Antibody Fv variants against a Pseudomonas DUF3969 domain-containing protein

The target was a DUF3969 domain-containing protein from Pseudomonas.

Target sequence: MEKTVALAIEALEPEEATRLVCALALGLLRAVQDEAIDLEEAERLLFSPRTAHTLQHKGLGPELPQLILECCELEDVLSLIPERFAHNVEAMAERFSSLLKGDAGYEERTRKKAGRVDLYVIR

Starting Fv, numbered sequentially along each chain: VH: QVQLQQWGAGLLKPSETLSLTCAVYGGSLSGYYWSWIRQPPGKGLEWIGEIDSSGSTNYNPSLKSRVTMSVDTSKNQFSLKVSSVTAADTAVYFCARAPRRSRDPSVWGKGTTVTVSS VL: QSVLTQPPSASGTPGQRVSISCSGSSSISFIFGVWWYQQLPGTAPKLLIFLSKYRPSGVPDRFSGSKSGTSASLAISGLRSEDEADYYCAARDSSTGALVFGTGTKVTVL

Predicted structure:
């Protein structure tokens, strides 16, 4: 297994970790839309099957790991039907935004003590 | 549009090494996976393996002991060798490009017929 | 060894709908999608469907794909004589990472 760490996130609670990853994902997708980064960079940083596996193992699923896996499809869309790429990037961004808006568990989490979550994205 | 042009020896004797080359036009080797697939006469498709521009490979387990793939980034080409051929290796051989993440072929060469004499 | 099983043949008359199933052993990973290829006689395969459901540019919308569990399907609606070809599904074996092609289906237009 490759031991290189590309991203490390430390959060007080699993729900806080979920929100941080979701916000990062949304930011990367907006950066791709704005052509500030290309899709390959976003994949190196976050959108990989290994990231989805890590999130699942840290108990941050099932919805967030699934969204990360779906972002991996964007490369195929760009390669094979590039005219649809911008639409699909926007659709993924909207799904991460909706997950942030609809996290009702955030209010419950602030009332409860939660275990520390260390997240490592390994390339 | 990326285009793949392939060539190599079409007639071999048993025990020889099959060697095929695929040149890539209209695109770079980096950012993609490059595959070889074969099809014996009247039969289905069999994946042989894939390679990226760094030389990292994944081979069909049933062929792995006899297969070597390589890249030449200076010529924008990738190659296949299959050692110790027999009549069972007679097939049309295709090179193909695949997206890096899915690795499933999306652009195919026209094929090269390889015949191993009995 | 992983196998993707397809019916050996399927047929229909012009205008009919033909469906081709693709099913695999438990080691086949349909989670990352199923690819479909069309091979006209004497030609290289051509990508028809990727990620189980998307069509590359230039593929008519009468071709569609879907998946459910360990099974996938290609449908051809409005069958035409030019659809007479061999069709292959493909997916990855999760244990080896190998690409596995289906056994192939010859579609005949009557």
């Amino acid at each position: 297994m490759e031991k290189t760490v590309a991203l490390a996130i430390e959060a007080l609670e699993p729900e806080e970790a979920t929100r941080l990853v979701c916000a990062l994902a949304l930011g990367l997708l907006r950066a791709v839309q704005d052509e500030a980064i290309d899709l390959e960079e976003a994949e190196r940083l976050l959108f990989s099957p290994r990231t989805a596996h890590t999130l699942q193992h840290k108990g941050l699923g099932p919805e967030l790991p699934q969204l990360i896996l779906e972002c991996c499809e964007l490369e195929d869309v760009l390669s094979l039907i590039p005219e649809r790429f911008a639409h699909n990037v926007e659709a993924m961004a909207e799904r991460f935004s909706s997950l942030l808006k609809g996290d009702a568990g955030y209010e419950e989490r602030t009332r409860k003590k939660a275990g520390r979550v260390d997240l490592y994205v390994i390339r | 549009q990326v285009q793949l042009q392939q060539w190599g020896a079409g007639l071999l004797k048993p025990s020889e090494t099959l060697s095929l080359t695929c040149a890539v036009y209209g695109g770079s080797l980096s950012g993609y996976y490059w595959s070889w697939i074969r099809q014996p006469p009247g039969k289905g498709l069999e994946w042989i393996g894939e390679i990226d521009s760094s030389g990292s490979t994944n081979y069909n387990p049933s062929l792995k002991s006899r297969v070597t793939m390589s890249v030449d980034t200076s010529k924008n080409q990738f190659s296949l060798k299959v050692s110790s051929v027999t009549a069972a290796d007679t097939a049309v051989y295709f090179c193909a490009r695949a997206p890096r993440r899915s690795r499933d072929p999306s652009v195919w060469g026209k094929g090269t017929t390889v015949t191993v004499s009995s | 060894q992983s196998v993707l099983t397809q019916p050996p043949s399927a047929s229909g008359t012009p205008g009919q709908r033909v469906s081709i199933s693709c099913s695999g052993s438990s080691s086949i990973s349909f989670i990352f999608g199923v690819w479909w290829y069309q091979q006209l006689p004497g030609t290289a395969p051509k990508l028809l469907i990727f990620l189980s459901k998307y069509r590359p540019s230039g593929v008519p919308d009468r071709f569609s794909g879907s998946k459910s569990g360990t099974s996938a399907s290609l449908a051809i609606s409005g069958l035409r004589s030019e659809d007479e070809a061999d069709y292959y599904c493909a997916a990855r074996d999760s244990s080896t990472g190998a690409l596995v092609f289906g056994t192939g289906t010859k579609v005949t237009v009557l």

All structures and binding outcomes here were computed predictions, and none was measured.

The first design changed VH Arg101 to Ala in CDR-H3. The arginine had lain against target Glu43 and Glu75, with a salt bridge to the former and a backbone hydrogen bond to the latter. The change was predicted to make binding weaker, so the starting Fv remained the incumbent, the best design so far. The variant could not be placed reliably on the target. Alanine probably lacked both the reach and the positive charge that suited these two glutamates.

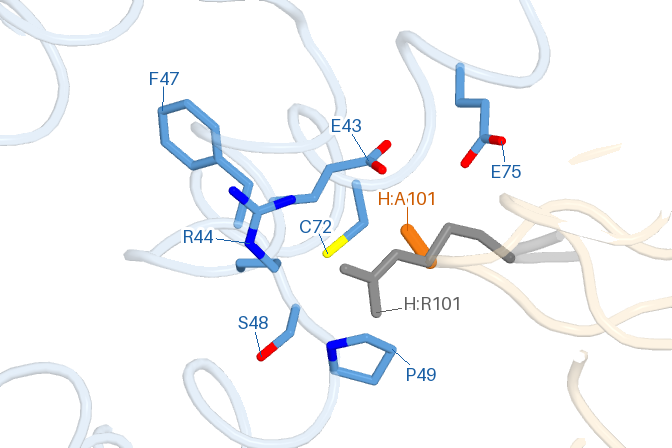
VH Arg101 to Ala near target Glu43, Phe47 and Glu75, with the old side chain in gray, the new one in orange and target residues in blue. In every panel, a dashed line is a polar contact in that particular model; the text follows the consensus of the predictions, so the two can differ.

The next design combined VH Arg97 to Ser with VH Arg101 to Tyr. Arg97 had made no consistent contact with the target, while Arg101 had engaged Glu43 and Glu75. Under these changes, predicted binding was worse than the incumbent's, and the binding geometry was uncertain. Tyrosine is bulky but, like alanine, uncharged, which fitted a preference for a cation at VH 101. The loss of Arg97 could also have contributed.

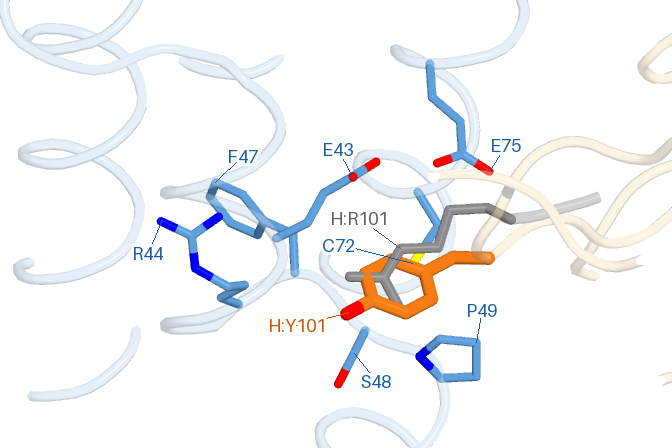
VH Arg101 to Tyr, shown with target Glu43, Phe47, Pro49 and Glu75.

VL Phe50 to Leu altered a framework residue whose ring had rested on target Asp76, Leu80 and Ile81. This variant underperformed the incumbent in modelled binding and gave no dependable picture of its contacts. Leucine kept the position hydrophobic, so the size or flat shape of the ring may have mattered as well.

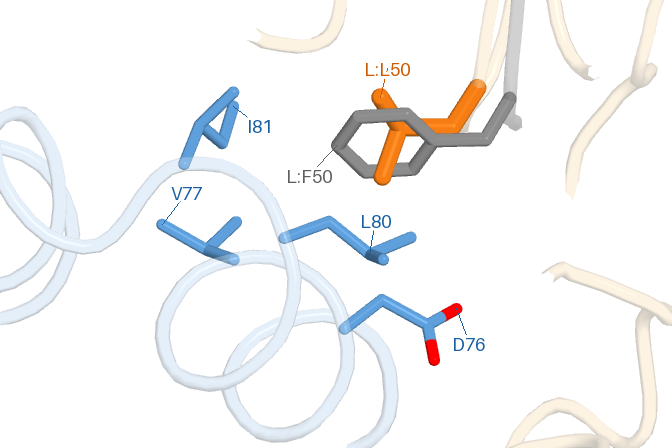
VL Phe50 to Leu beside target Asp76, Val77, Leu80 and Ile81.

VL Phe50 to Arg replaced the same ring, next to target Asp76, Leu80 and Ile81, with a long cationic side chain. Predicted affinity was compromised, and no clear docking arrangement emerged. Arginine could in principle pair with Asp76, but any such attraction apparently failed to make up for removing the ring from the two nonpolar residues.

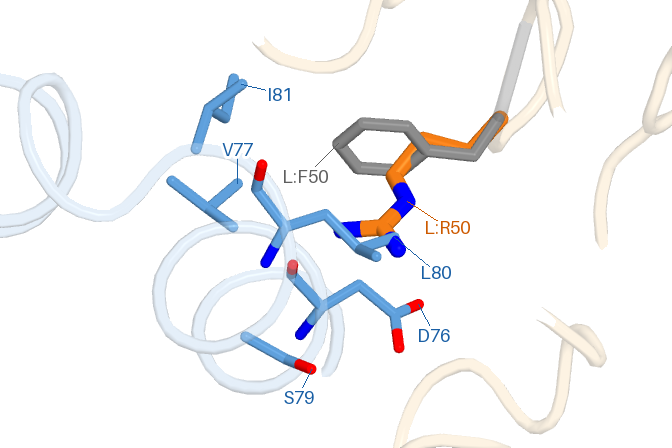
VL Phe50 to Arg, overlaid on the earlier design's pose, with target Asp76, Ser79, Leu80 and Ile81.

Another design paired VH Arg100 to Leu with VH Ser102 to Arg, shifting a positive charge along CDR-H3. Arg100 had formed a salt bridge with target Glu43, and Ser102 a hydrogen bond with target Asp76. Together the changes were expected to weaken binding. The modelled complex was too uncertain to read. Both original polar interactions were presumably disturbed, but the cost could not be divided between the changes.

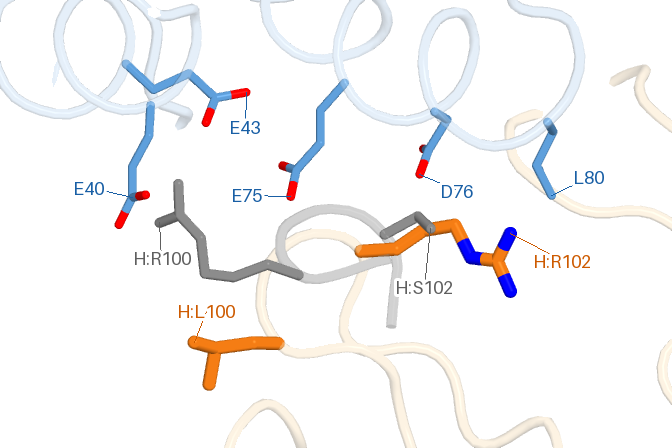
VH Arg100 to Leu and VH Ser102 to Arg, with target Glu40, Glu43, Glu75 and Asp76.

VL Ser29 to Asn changed a CDR-L1 residue that had no regular partner on the target. With asparagine there, computed binding was worse, and the starting Fv stayed the incumbent. The variant had no well-defined position on the target, and the contacts did not explain the loss.

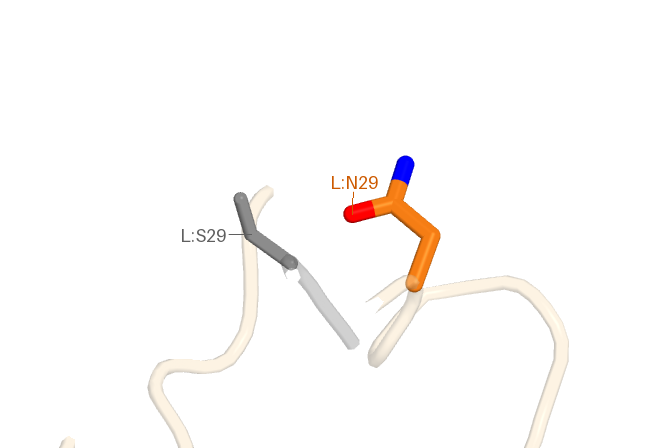
VL Ser29 to Asn, overlaid on the earlier design's pose, with no target residue near enough to draw.

VL Ile31 to Asp put an acid in place of a hydrophobic CDR-L1 residue that also lacked any consistent target contact. The variant outperformed the incumbent in predicted binding and replaced it, so Asp31 was carried forward. The aspartate made no stable contact in this model either, and the salt bridge between VH Arg101 and target Glu43 was lost. Direct contacts therefore did not account for the gain, although an effect on loop shape was possible.

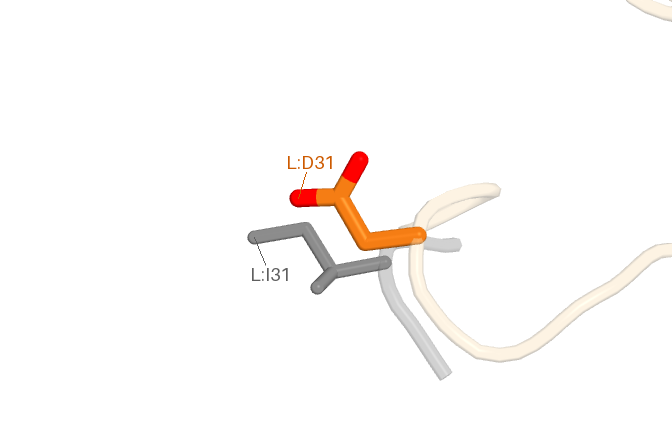
VL Ile31 to Asp, with no target residue within drawing range.

On the new incumbent, VH Ser102 was changed to Val. The serine had hydrogen-bonded to target Asp76, with a backbone hydrogen bond also linking the pair. Predicted affinity was severely compromised, and the variant could not be positioned with confidence. Valine has no hydroxyl to offer the carboxylate, and its branch may have crowded the site. A need for a small polar residue here would also fit the earlier design containing Arg102.

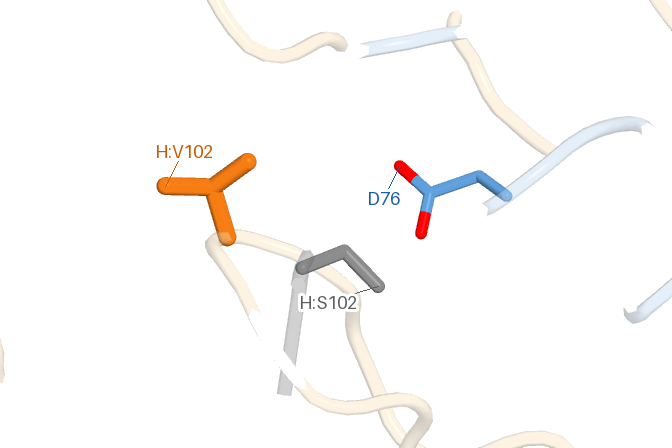
VH Ser102 to Val, superposed on the earlier design's pose beside target Asp76.

VH Arg100 to Lys kept the positive charge of a residue that, in this incumbent, formed salt bridges with target Glu43 and Glu75. The change was predicted to loosen binding and was not kept. The lysine only grazed Glu75. Its shorter side chain and compact amino group were probably less able than arginine's broad guanidinium to span the glutamates in this arrangement.

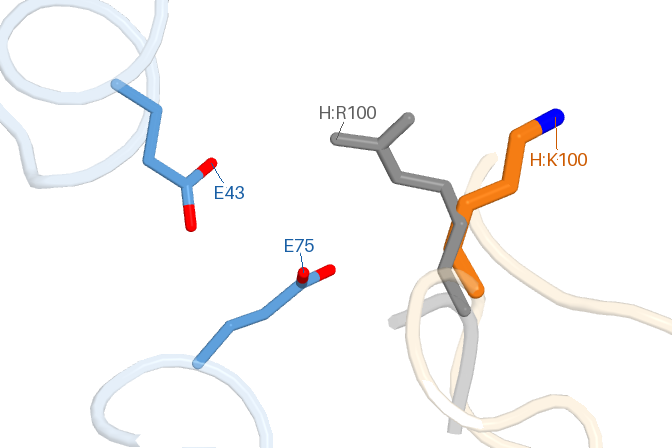
VH Arg100 to Lys near target Glu43 and Glu75.

VH Pro99 to Val changed a CDR-H3 residue that had leaned on target Leu80. Under this change, modelled binding was far better, and the design with VH Val99 and VL Asp31 became the incumbent. Valine touched the same leucine, so no new partner explained so large a gain. Its branched side chain may have fitted Leu80 more closely, or removing proline's backbone constraint may have let the loop settle more favorably.

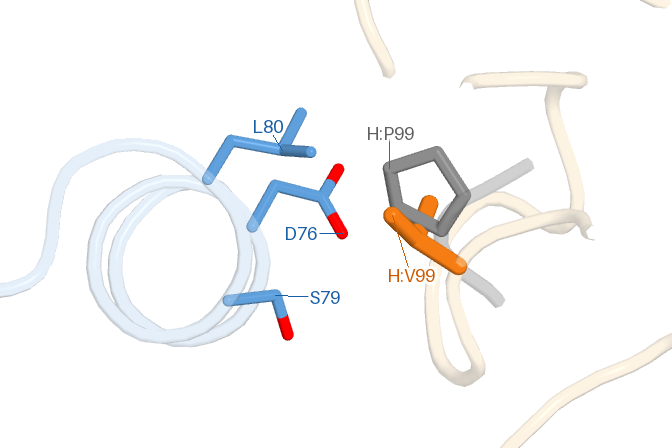
VH Pro99 to Val, with target Asp76, Ser79 and Leu80.

VL Phe50 to Glu replaced the ring that by then covered target Asp76, Val77, Leu80 and Ile81. The variant's predicted binding fell far short of the incumbent's, and its placement was unreliable. A carboxylate would probably be costly to bury against this mostly nonpolar patch and could be repelled by Asp76. Like leucine and arginine, glutamate also gave up the aromatic surface.

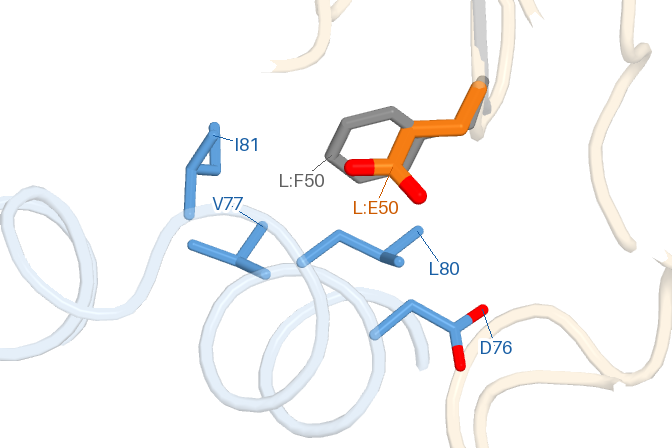
VL Phe50 to Glu, overlaid on the earlier design's pose, with target Asp76, Val77, Leu80 and Ile81.

VL Phe32 to Tyr added a hydroxyl to a CDR-L1 ring that had sat against target Pro49. Computed affinity was reduced. The tyrosine held no lasting contact with the target, and VH Arg101 lost its packing against target Glu75. The hydroxyl may have been hard to accommodate, displacing the ring and shifting the neighboring interface.

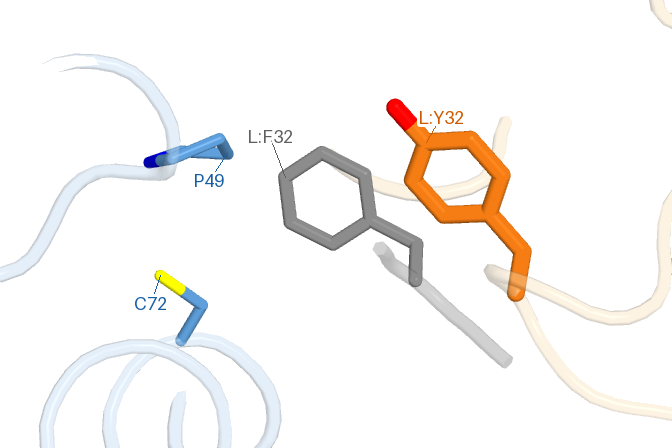
VL Phe32 to Tyr near target Pro49 and Cys72.

The following design combined VH Ser106 to Leu in CDR-H3 with VL Asp31 to Asn. Ser106 had only brushed target Leu80. Asp31, in the incumbent's model, now lay against target Pro49 and Leu69 and hydrogen-bonded to His53. The pair was predicted to make binding much weaker. Leu106 packed against Leu80, but Asn31 lost the aspartate's partners and made only glancing contact with target Glu73. Losing the His53 bond may have outweighed the added packing, though neither change was tested alone.

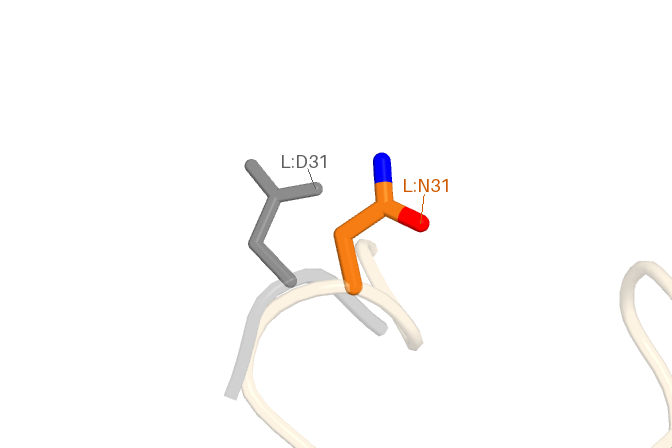
VL Asp31 to Asn, with the old binder superposed on the new pose and no target residue close enough to draw.

VH Arg100 to Lys was then combined with VL Ser94 to Ala in CDR-L3. In this incumbent, Arg100 had rested on target Glu40 and formed salt bridges with Glu40, Glu43 and Glu75, while Ser94 had no consistent contact. Under the two changes, predicted binding was better, and both were kept. Lys100 retained a salt bridge to Glu40, and Ala94 found no regular partner. Packing against target Asp76 was gained by VH Val99 and lost by VL Phe50. These contacts did not clearly explain the improvement. Lysine alone had been unfavorable, but that was before Val99 was present, so neither change could be given the credit.

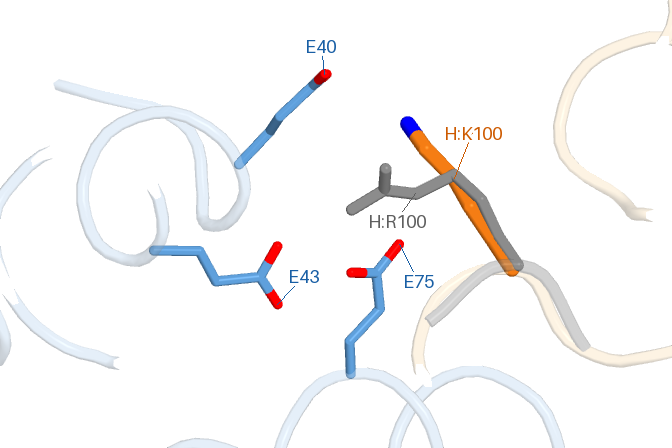
VH Arg100 to Lys, with target Glu40, Glu43 and Glu75.

This last design was the best overall and was predicted to bind far better than the starting Fv, with a confidently modelled interface. It carried VH Pro99 to Val, VH Arg100 to Lys, VL Ile31 to Asp and VL Ser94 to Ala.

Final Fv: VH: QVQLQQWGAGLLKPSETLSLTCAVYGGSLSGYYWSWIRQPPGKGLEWIGEIDSSGSTNYNPSLKSRVTMSVDTSKNQFSLKVSSVTAADTAVYFCARAVKRSRDPSVWGKGTTVTVSS VL: QSVLTQPPSASGTPGQRVSISCSGSSSISFDFGVWWYQQLPGTAPKLLIFLSKYRPSGVPDRFSGSKSGTSASLAISGLRSEDEADYYCAARDASTGALVFGTGTKVTVL

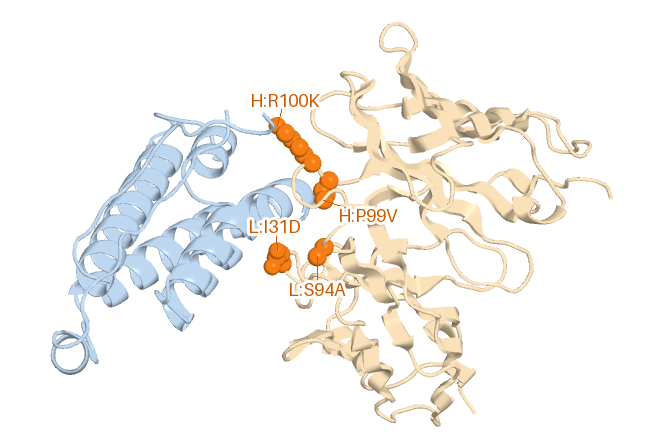
The whole final complex, with the target in pale blue, the binder in pale orange and side chains that differ from the start as orange spheres.

Overall, the predictions favored a binder that met the target's helical glutamates with positive charge from CDR-H3. Arginine was preferred at VH 101, where in the final model it lay along target Glu43 and Glu75, formed a salt bridge with Glu43 and hydrogen-bonded to the Phe47 backbone. VH 100 suited a cation, with the choice of arginine or lysine apparently depending on the rest of the sequence. VH 102 suited a small hydrogen-bonding side chain facing target Asp76.

Around target Leu80 and Ile81, the models favored nonpolar packing, with valine over proline at VH 99 and phenylalanine at VL 50. VL Trp35, Leu51 and Tyr54 also covered this face, with Tyr54 hydrogen-bonding to target Asn88, but they were never varied. Near target Pro49, the preferred residues were VL Phe32 and VL Asp31, the latter bonded to target His53.

The predictions argued most strongly against an acid at VL 50, valine at VH 102, and VH Leu106 combined with VL Asn31. They also disfavored leucine or arginine at VL 50, designs that neutralized VH 100 or 101, and even the conservative changes to VL Tyr32 and VL Asn29.